Student: The target is bacterial thioredoxin: MLELTKDNFEKEVTKSEGLVVVDFWSESCDRCLEIMPDVKELAENYSDSAKFAKLDIKGNRRLAIGQKVLGLPSIVFYKDGEKVEHLSGEDLEIEDIENTLNEMI
The starting minibinder is: QRHRKLSARERREFIELIRRFERKYGGRVGETFKNIIEWLEEKEDITFRDIETMFEFLEDLVEEEDDEEDERALREFLAAFKRLYEELKAQQ

The two are predicted to dock like this:
């Protein structure tokens, strides 16, 4: 999965064409860490249909807030640079992410 | 309870509080307040749990903040926000 930073977020997400799925996470978010292996597997399985990336919010919290990410885990879907869906909460399941992804491809 | 949705009035009270801080503080912290207001306006349903989660998220921002003026502004906001949260929760 592509590592996002303040320096590449615009290029890779908001100025990028196509479907981009961003995993907003942190080391202090247990649920984020628990689902990350499943998100990575999903990224591999859908690599021809979507670009998957991750953003560690440590040191990037203002950037996350600017994307209306005010809680973790958060999986945000962008199509042609526009935010089109936002999944969040500790009850988030990988099936929710995959179902949402399939609605967009 | 924490899963209860905010009423339209309760949502407005949170937004009005945040707007007072947005007007008082500019720059990066003012932009932060603007984004929180937009989040509150855009989200279809907001629960007290969502507000609590946001509060905790912003507490972490304060701890990460290295600009003293921004830190003070955020701490002042969070104190006022917590008081409003407790007042509205107690009305149940």
């Amino acid at each position: 999965m592509l590592e996002l930073t303040k320096d590449n977020f615009e290029k890779e997400v908001t100025k990028s064409e196509g479907l981009v799925v961003v995993d907003f996470w942190s080391e202090s978010c247990d649920r984020c860490l628990e689902i990350m292996p499943d998100v990575k597997e999903l990224a591999e399985n859908y690599s021809d249909s979507a670009k998957f990336a991750k953003l560690d919010i440590k040191g990037n919290r203002r950037l996350a807030i600017g994307q209306k990410v005010l809680g973790l885990p958060s999986i945000v879907f962008y199509k042609d640079g526009e935010k089109v869906e936002h999944l969040s909460g500790e009850d988030l399941e990988i099936e929710d992410i995959e179902n949402t992804l399939n609605e967009m491809i | 309870q924490r899963h209860r949705k905010l009423s339209a009035r309760e949502r407005r009270e949170f937004i009005e509080l945040i707007r007072r801080f947005e007007r008082k503080y500019g720059g990066r912290v003012g932009e932060t307040f603007k984004n929180i207001i937009e989040w509150l306006e855009e989200k279809e349903d907001i629960t007290f749990r969502d507000i609590e989660t946001m509060f905790e998220f912003l507490e972490d921002l304060v701890e990460e903040e290295d600009d003293e003026e921004d830190e003070r502004a955020l701490r002042e906001f969070l104190a006022a926000f917590k008081r409003l949260y407790e007042e509205l929760k107690a009305q149940q």
Where do they meet?

Tutor: Binder helices 2 and 3 cover the target's helical R61, R62 and I65 and its loop from K68 to G71. Binder F57 lies among hydrophobic side chains, while binder acids pair with the target's positive charges. Every structure and outcome here is computed, and none is measured.

Student: The starting design is our template, the best so far. Is a mutant with R28→W and F57→L favourable for binding?

Tutor: No, it is predicted to be very unfavourable. Binder F57 packs against target I57, R61, I65, V69, L70 and G71, whereas the smaller leucine keeps only I57 and I65. Binder 28 also loses its backbone hydrogen bond with target R62. Either swap could be responsible.

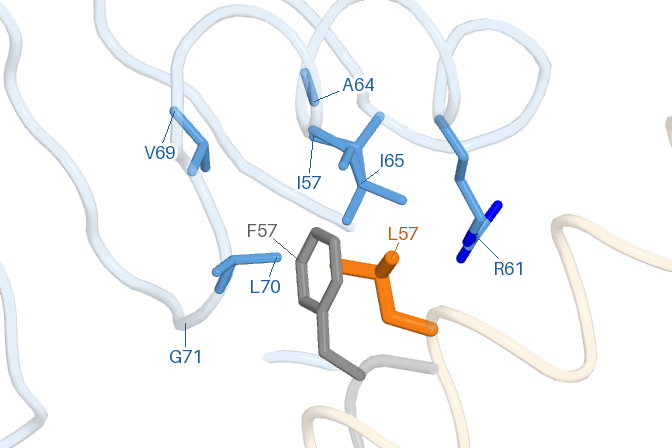
F57→L beside target I57, I65 and L70, with the old side chain gray, the new one orange and target residues blue. These views use one predicted model apiece and draw its polar contacts as dashes; some don't hold up in repeat predictions, and the text doesn't count them.

Student: How would T53→Q with D60→G, both in helix 3, change engagement?

Tutor: Predicted engagement strengthens, making this mutant the template. Threonine only grazes the target, but the longer glutamine hydrogen-bonds to the backbone of target L72. That may outweigh the salt bridge to target R61 lost with D60, though the swaps aren't separated.

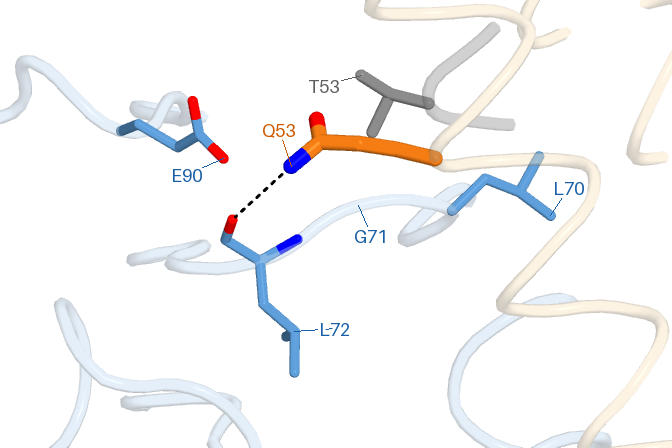
T53→Q near target L70, G71 and L72.

Student: Quick check on F57→Y with E65→W: gain, loss or wash?

Tutor: A large predicted loss. Tyrosine adds backbone hydrogen bonds but stops packing on target A64, V69 and L72, and binder Q53 loses its bond. Tryptophan gives up a salt bridge to target R62. Both swaps plausibly mismatch their surroundings.

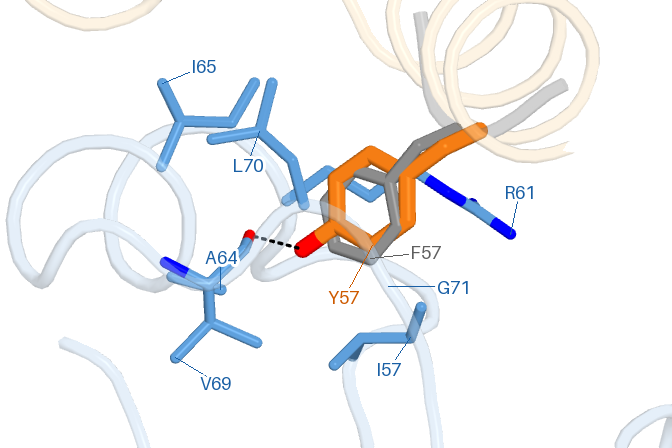
F57→Y among target I57, R61, I65 and V69.

Student: Are I36→F and E38→Y, in helix 2, favourable?

Tutor: No, the prediction is much worse. Tyrosine still touches target K68 but cannot replace glutamate's salt bridge. Phenylalanine keeps target L70, yet binder M54 loses it, perhaps through crowding.

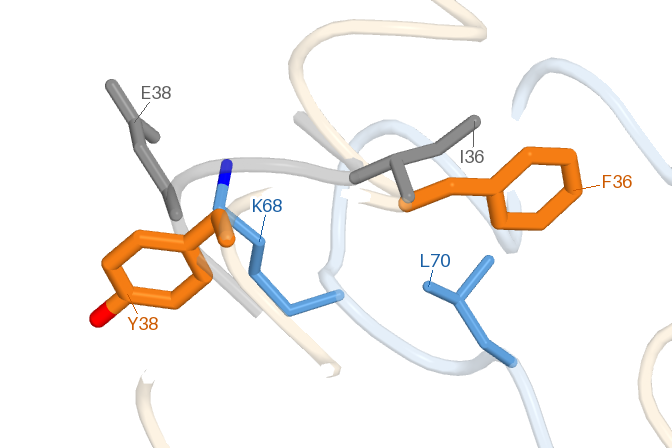
E38→Y and I36→F beside target K68 and L70.

Student: What do R28→E and N35→A do to engagement?

Tutor: They weaken it sharply in the model. Glutamate turns a like-charge encounter with target R62 into a salt bridge, while alanine keeps target I65 but loses K68. The contacts don't readily explain so large a drop.

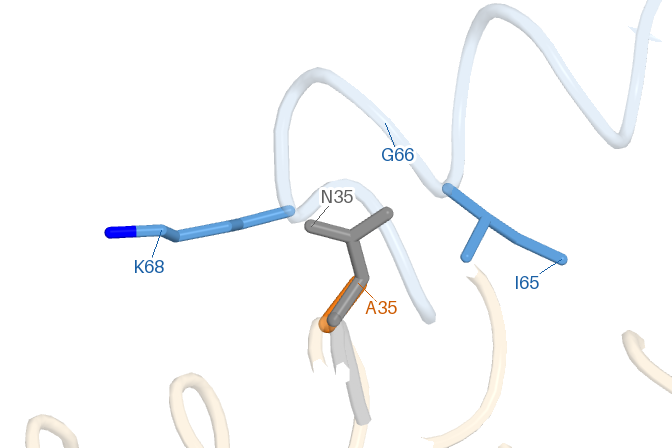
N35→A near target I65, G66 and K68.

Student: R28→I with W39→D: gain, loss or wash?

Tutor: A heavy predicted loss. Isoleucine drops the backbone hydrogen bond with target R62, and binder Q53 and F57 shed contacts. Aspartate replaces a broad ring with a charge against hydrophobic target L70, probably a poor match.

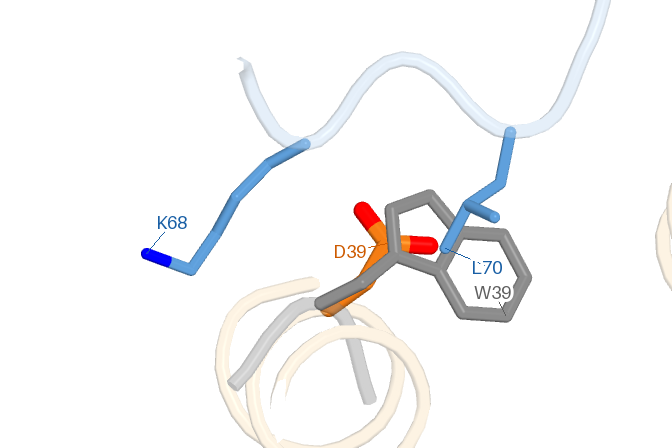
W39→D beside target K68 and L70.

Student: Is W39→Y with E42→P a favourable change?

Tutor: It is predicted to be neutral, so the template stays. Tyrosine preserves aromatic packing on target L70 and adds K68. Binder E42 only brushes target K68, so proline has little contact to remove.

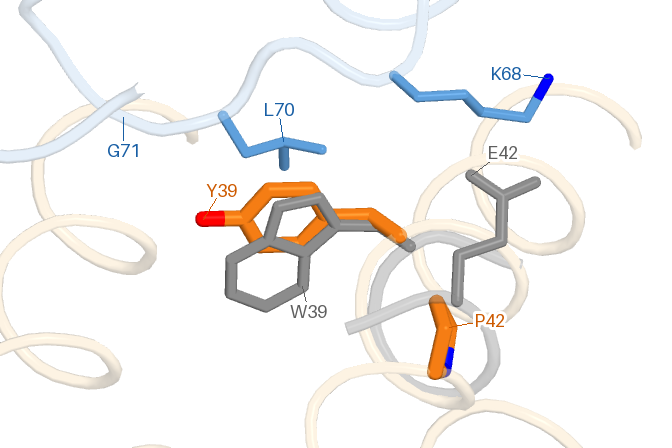
W39→Y and E42→P near target K68 and L70.

Student: How do L58→H and E65→D affect engagement?

Tutor: Computed engagement falls steeply. Histidine packs on target I65, which leucine scarcely touches, and aspartate retains the salt bridge to target R62. Binder T32 loses target I65, but that explains little. Histidine might disturb the binder's own core.

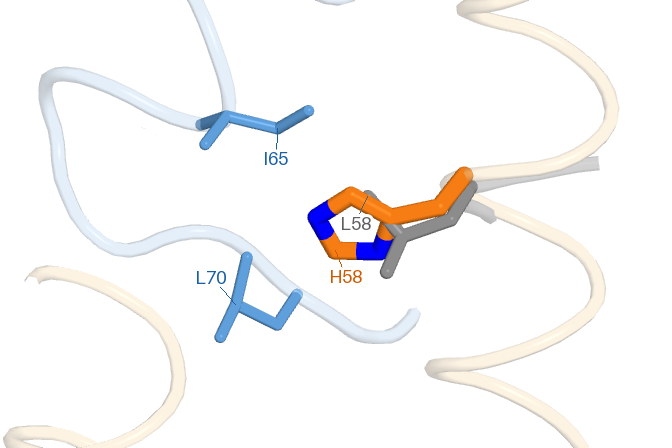
L58→H near target I65 and L70.

Student: Gain, loss or wash for K43→L with E64→T?

Tutor: A large loss, as modelled. Binder E64, in helix 3, hydrogen-bonds to the backbone at target G59 and R61 and pairs with R61's charge. Short, neutral threonine keeps none of this. Binder K43 hardly touches the target, so I suspect E64→T.

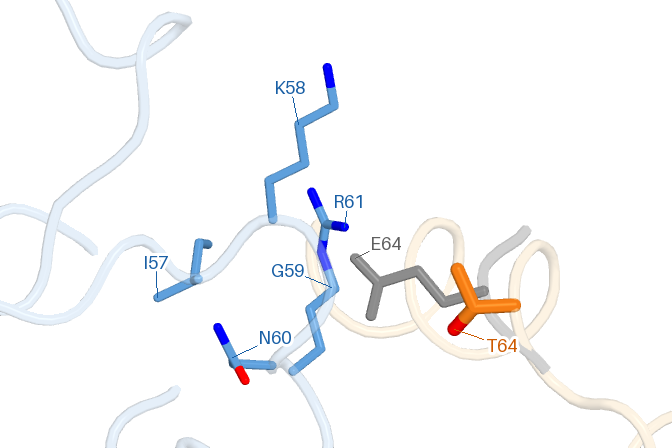
E64→T near target G59, N60 and R61.

Student: Would R28→M with E64→Q be favourable?

Tutor: No, strongly unfavourable by prediction. Glutamine retains the bond to target G59 but loses the salt bridge to R61, suggesting that length alone is insufficient. Methionine also loses the backbone bond with target R62, so blame may be shared.

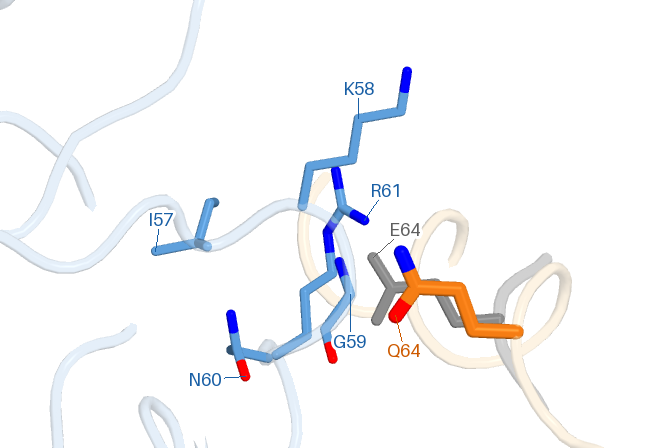
E64→Q near target G59, N60 and R61.

Student: How would T32→D with M54→A alter engagement?

Tutor: It strengthens in the prediction, and this becomes the template. In helix 2, aspartate turns threonine's hydrogen bond with target R62 into a salt bridge, a natural match for arginine. Alanine still touches target L70 despite its smaller size. Neither swap can claim sole credit.

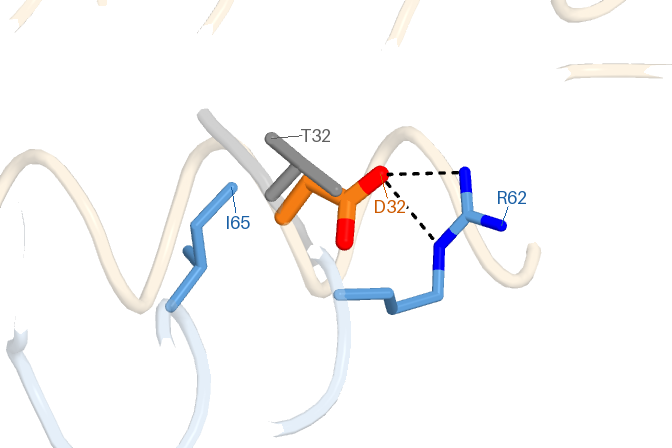
T32→D beside target R62 and I65.

Student: N35→A with W39→R: gain, loss or wash?

Tutor: A predicted wash. Arginine keeps tryptophan's packing on target K68 and L70, reaches H86 and hydrogen-bonds to S88, though it approaches positive K83. Alanine loses target G66 and the hydrogen bond to K68. The effects may cancel.

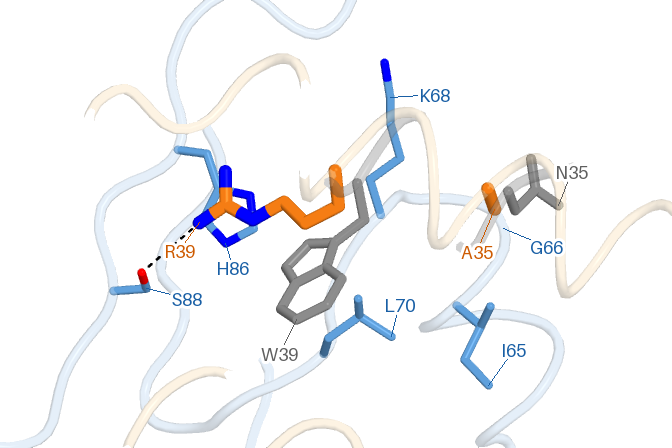
W39→R and N35→A near target K68, L70, H86 and S88.

Student: Is I36→V with F57→Y favourable?

Tutor: No, it is predicted to be unfavourable. Valine keeps target L70, but tyrosine again loses A64 and V69, and binder Q53 loses its bond to target L72. The added hydroxyl may shift the ring's seating.

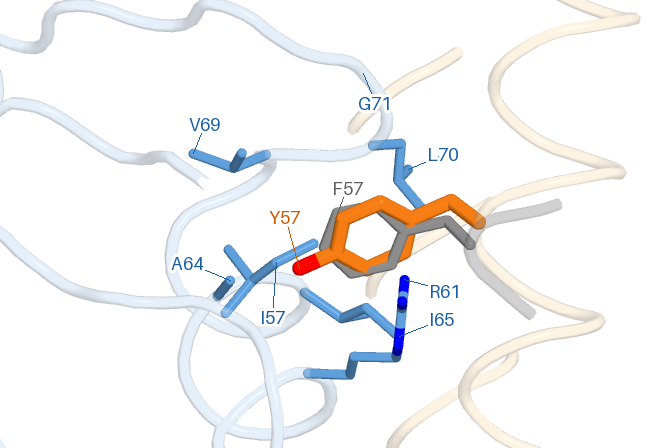
F57→Y among target R61, A64, I65 and V69.

Student: What happens to engagement with N35→S and W39→R?

Tutor: The model leaves it about unchanged. Arginine again reaches target H86 and S88. Serine keeps I65 but, like alanine, seems too short for asparagine's bond to target K68.

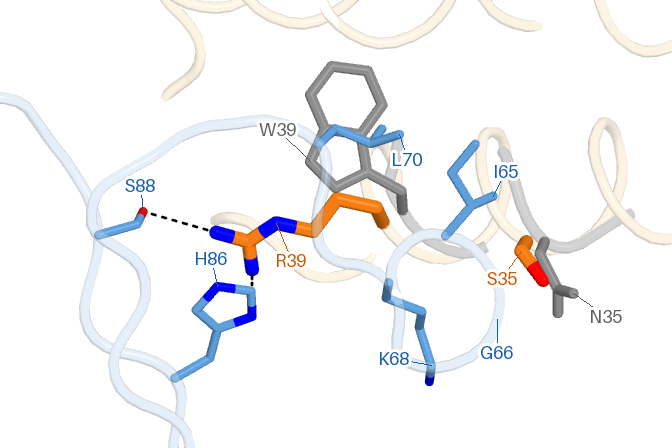
W39→R and N35→S near target I65, K68, H86 and S88.

Student: And W39→R with L61→R: gain, loss or wash?

Tutor: A predicted gain, giving a new template. Binder R39 extends as before. Binder R61, in helix 3, keeps leucine's packing on target R61 and R62 and adds I65. Its charge is near target R62, but binder E31 now pairs with that arginine, perhaps compensating. The earlier R39 mutants hint that L61→R matters, although they also alter N35.

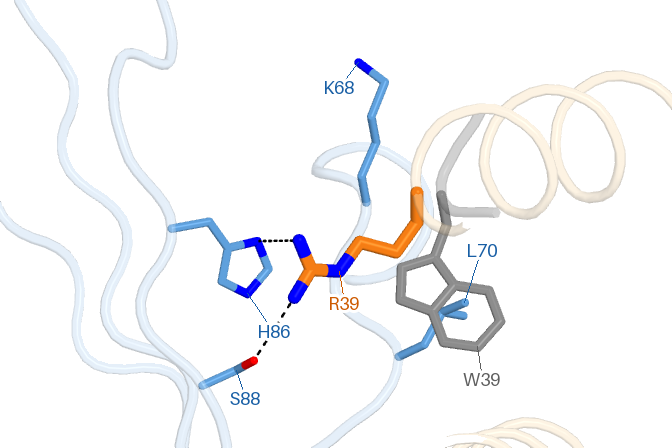
W39→R beside target K68, L70, H86 and S88.

Student: Is A54→Q with R61→L favourable?

Tutor: No, it is expected to be far worse. Restoring leucine loses packing on target I65, and binder R28 and E31 lose their polar links to target R62. That supports arginine here, but glutamine, pressing against hydrophobic target L70, could also be costly.

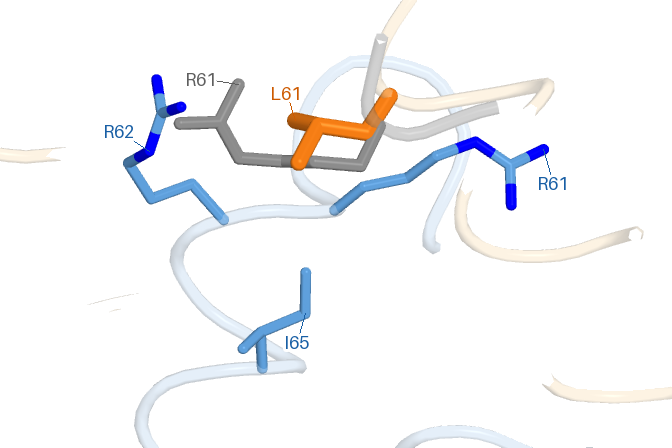
R61→L near target R61, R62 and I65.

Student: How would F57→E with G60→A change engagement?

Tutor: It weakens drastically in the prediction, and no reliable bound arrangement emerges, so there are no new contacts to read. Replacing the central ring with a charge facing target I57, I65, V69 and L70 seems likelier to blame than a methyl where glycine only skims target R61.

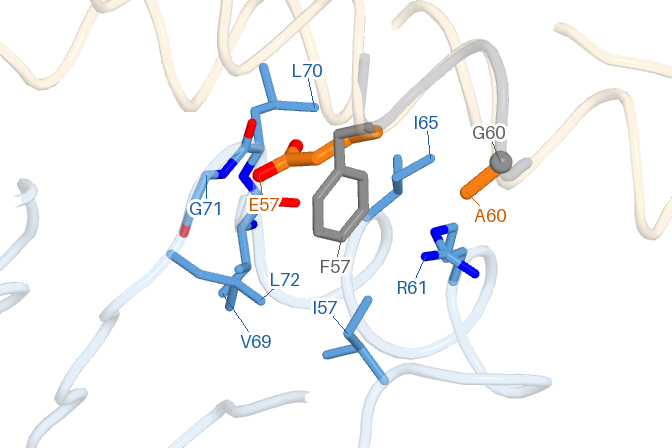
F57→E and G60→A laid onto the template's pose, near target I57, R61, I65 and L70.

Student: Which design comes out best?

Tutor: The template carrying T32→D, W39→R, T53→Q, M54→A, D60→G and L61→R. It is predicted to be far better than the start, with a confidently modelled interface: QRHRKLSARERREFIELIRRFERKYGGRVGEDFKNIIERLEEKEDITFRDIEQAFEFLEGRVEEEDDEEDERALREFLAAFKRLYEELKAQQ

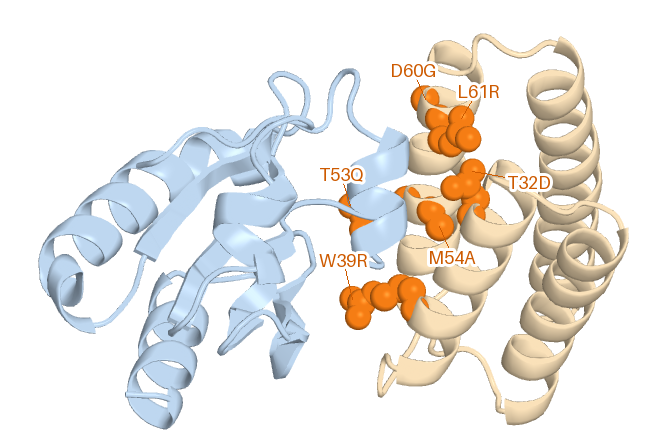
The final complex, with the target pale blue, the binder pale orange and side chains that differ from the start as orange spheres.

Student: What does this target want from a binder?

Tutor: The predictions favour phenylalanine at binder 57, against the hydrophobic patch of target I57, A64, I65, V69, L70 and L72. Around it they favour acids facing positive residues: binder E64 for target R61, E31 and D32 for R62, and E38 for K68. Long polar side chains extend the interface, with binder Q53 reaching the backbone of target L72, R39 reaching H86 and S88, and R61 lying against I65.

Binder 39 also appears to accept an aromatic ring, and 35 and 42 show some tolerance. The predictions argue for keeping binder R28 and a small residue at 54, and against replacing F57, neutralising E38 or E64, or putting an acid at 39 or histidine at 58. Since every mutant pairs two swaps, each single-position preference remains an inference.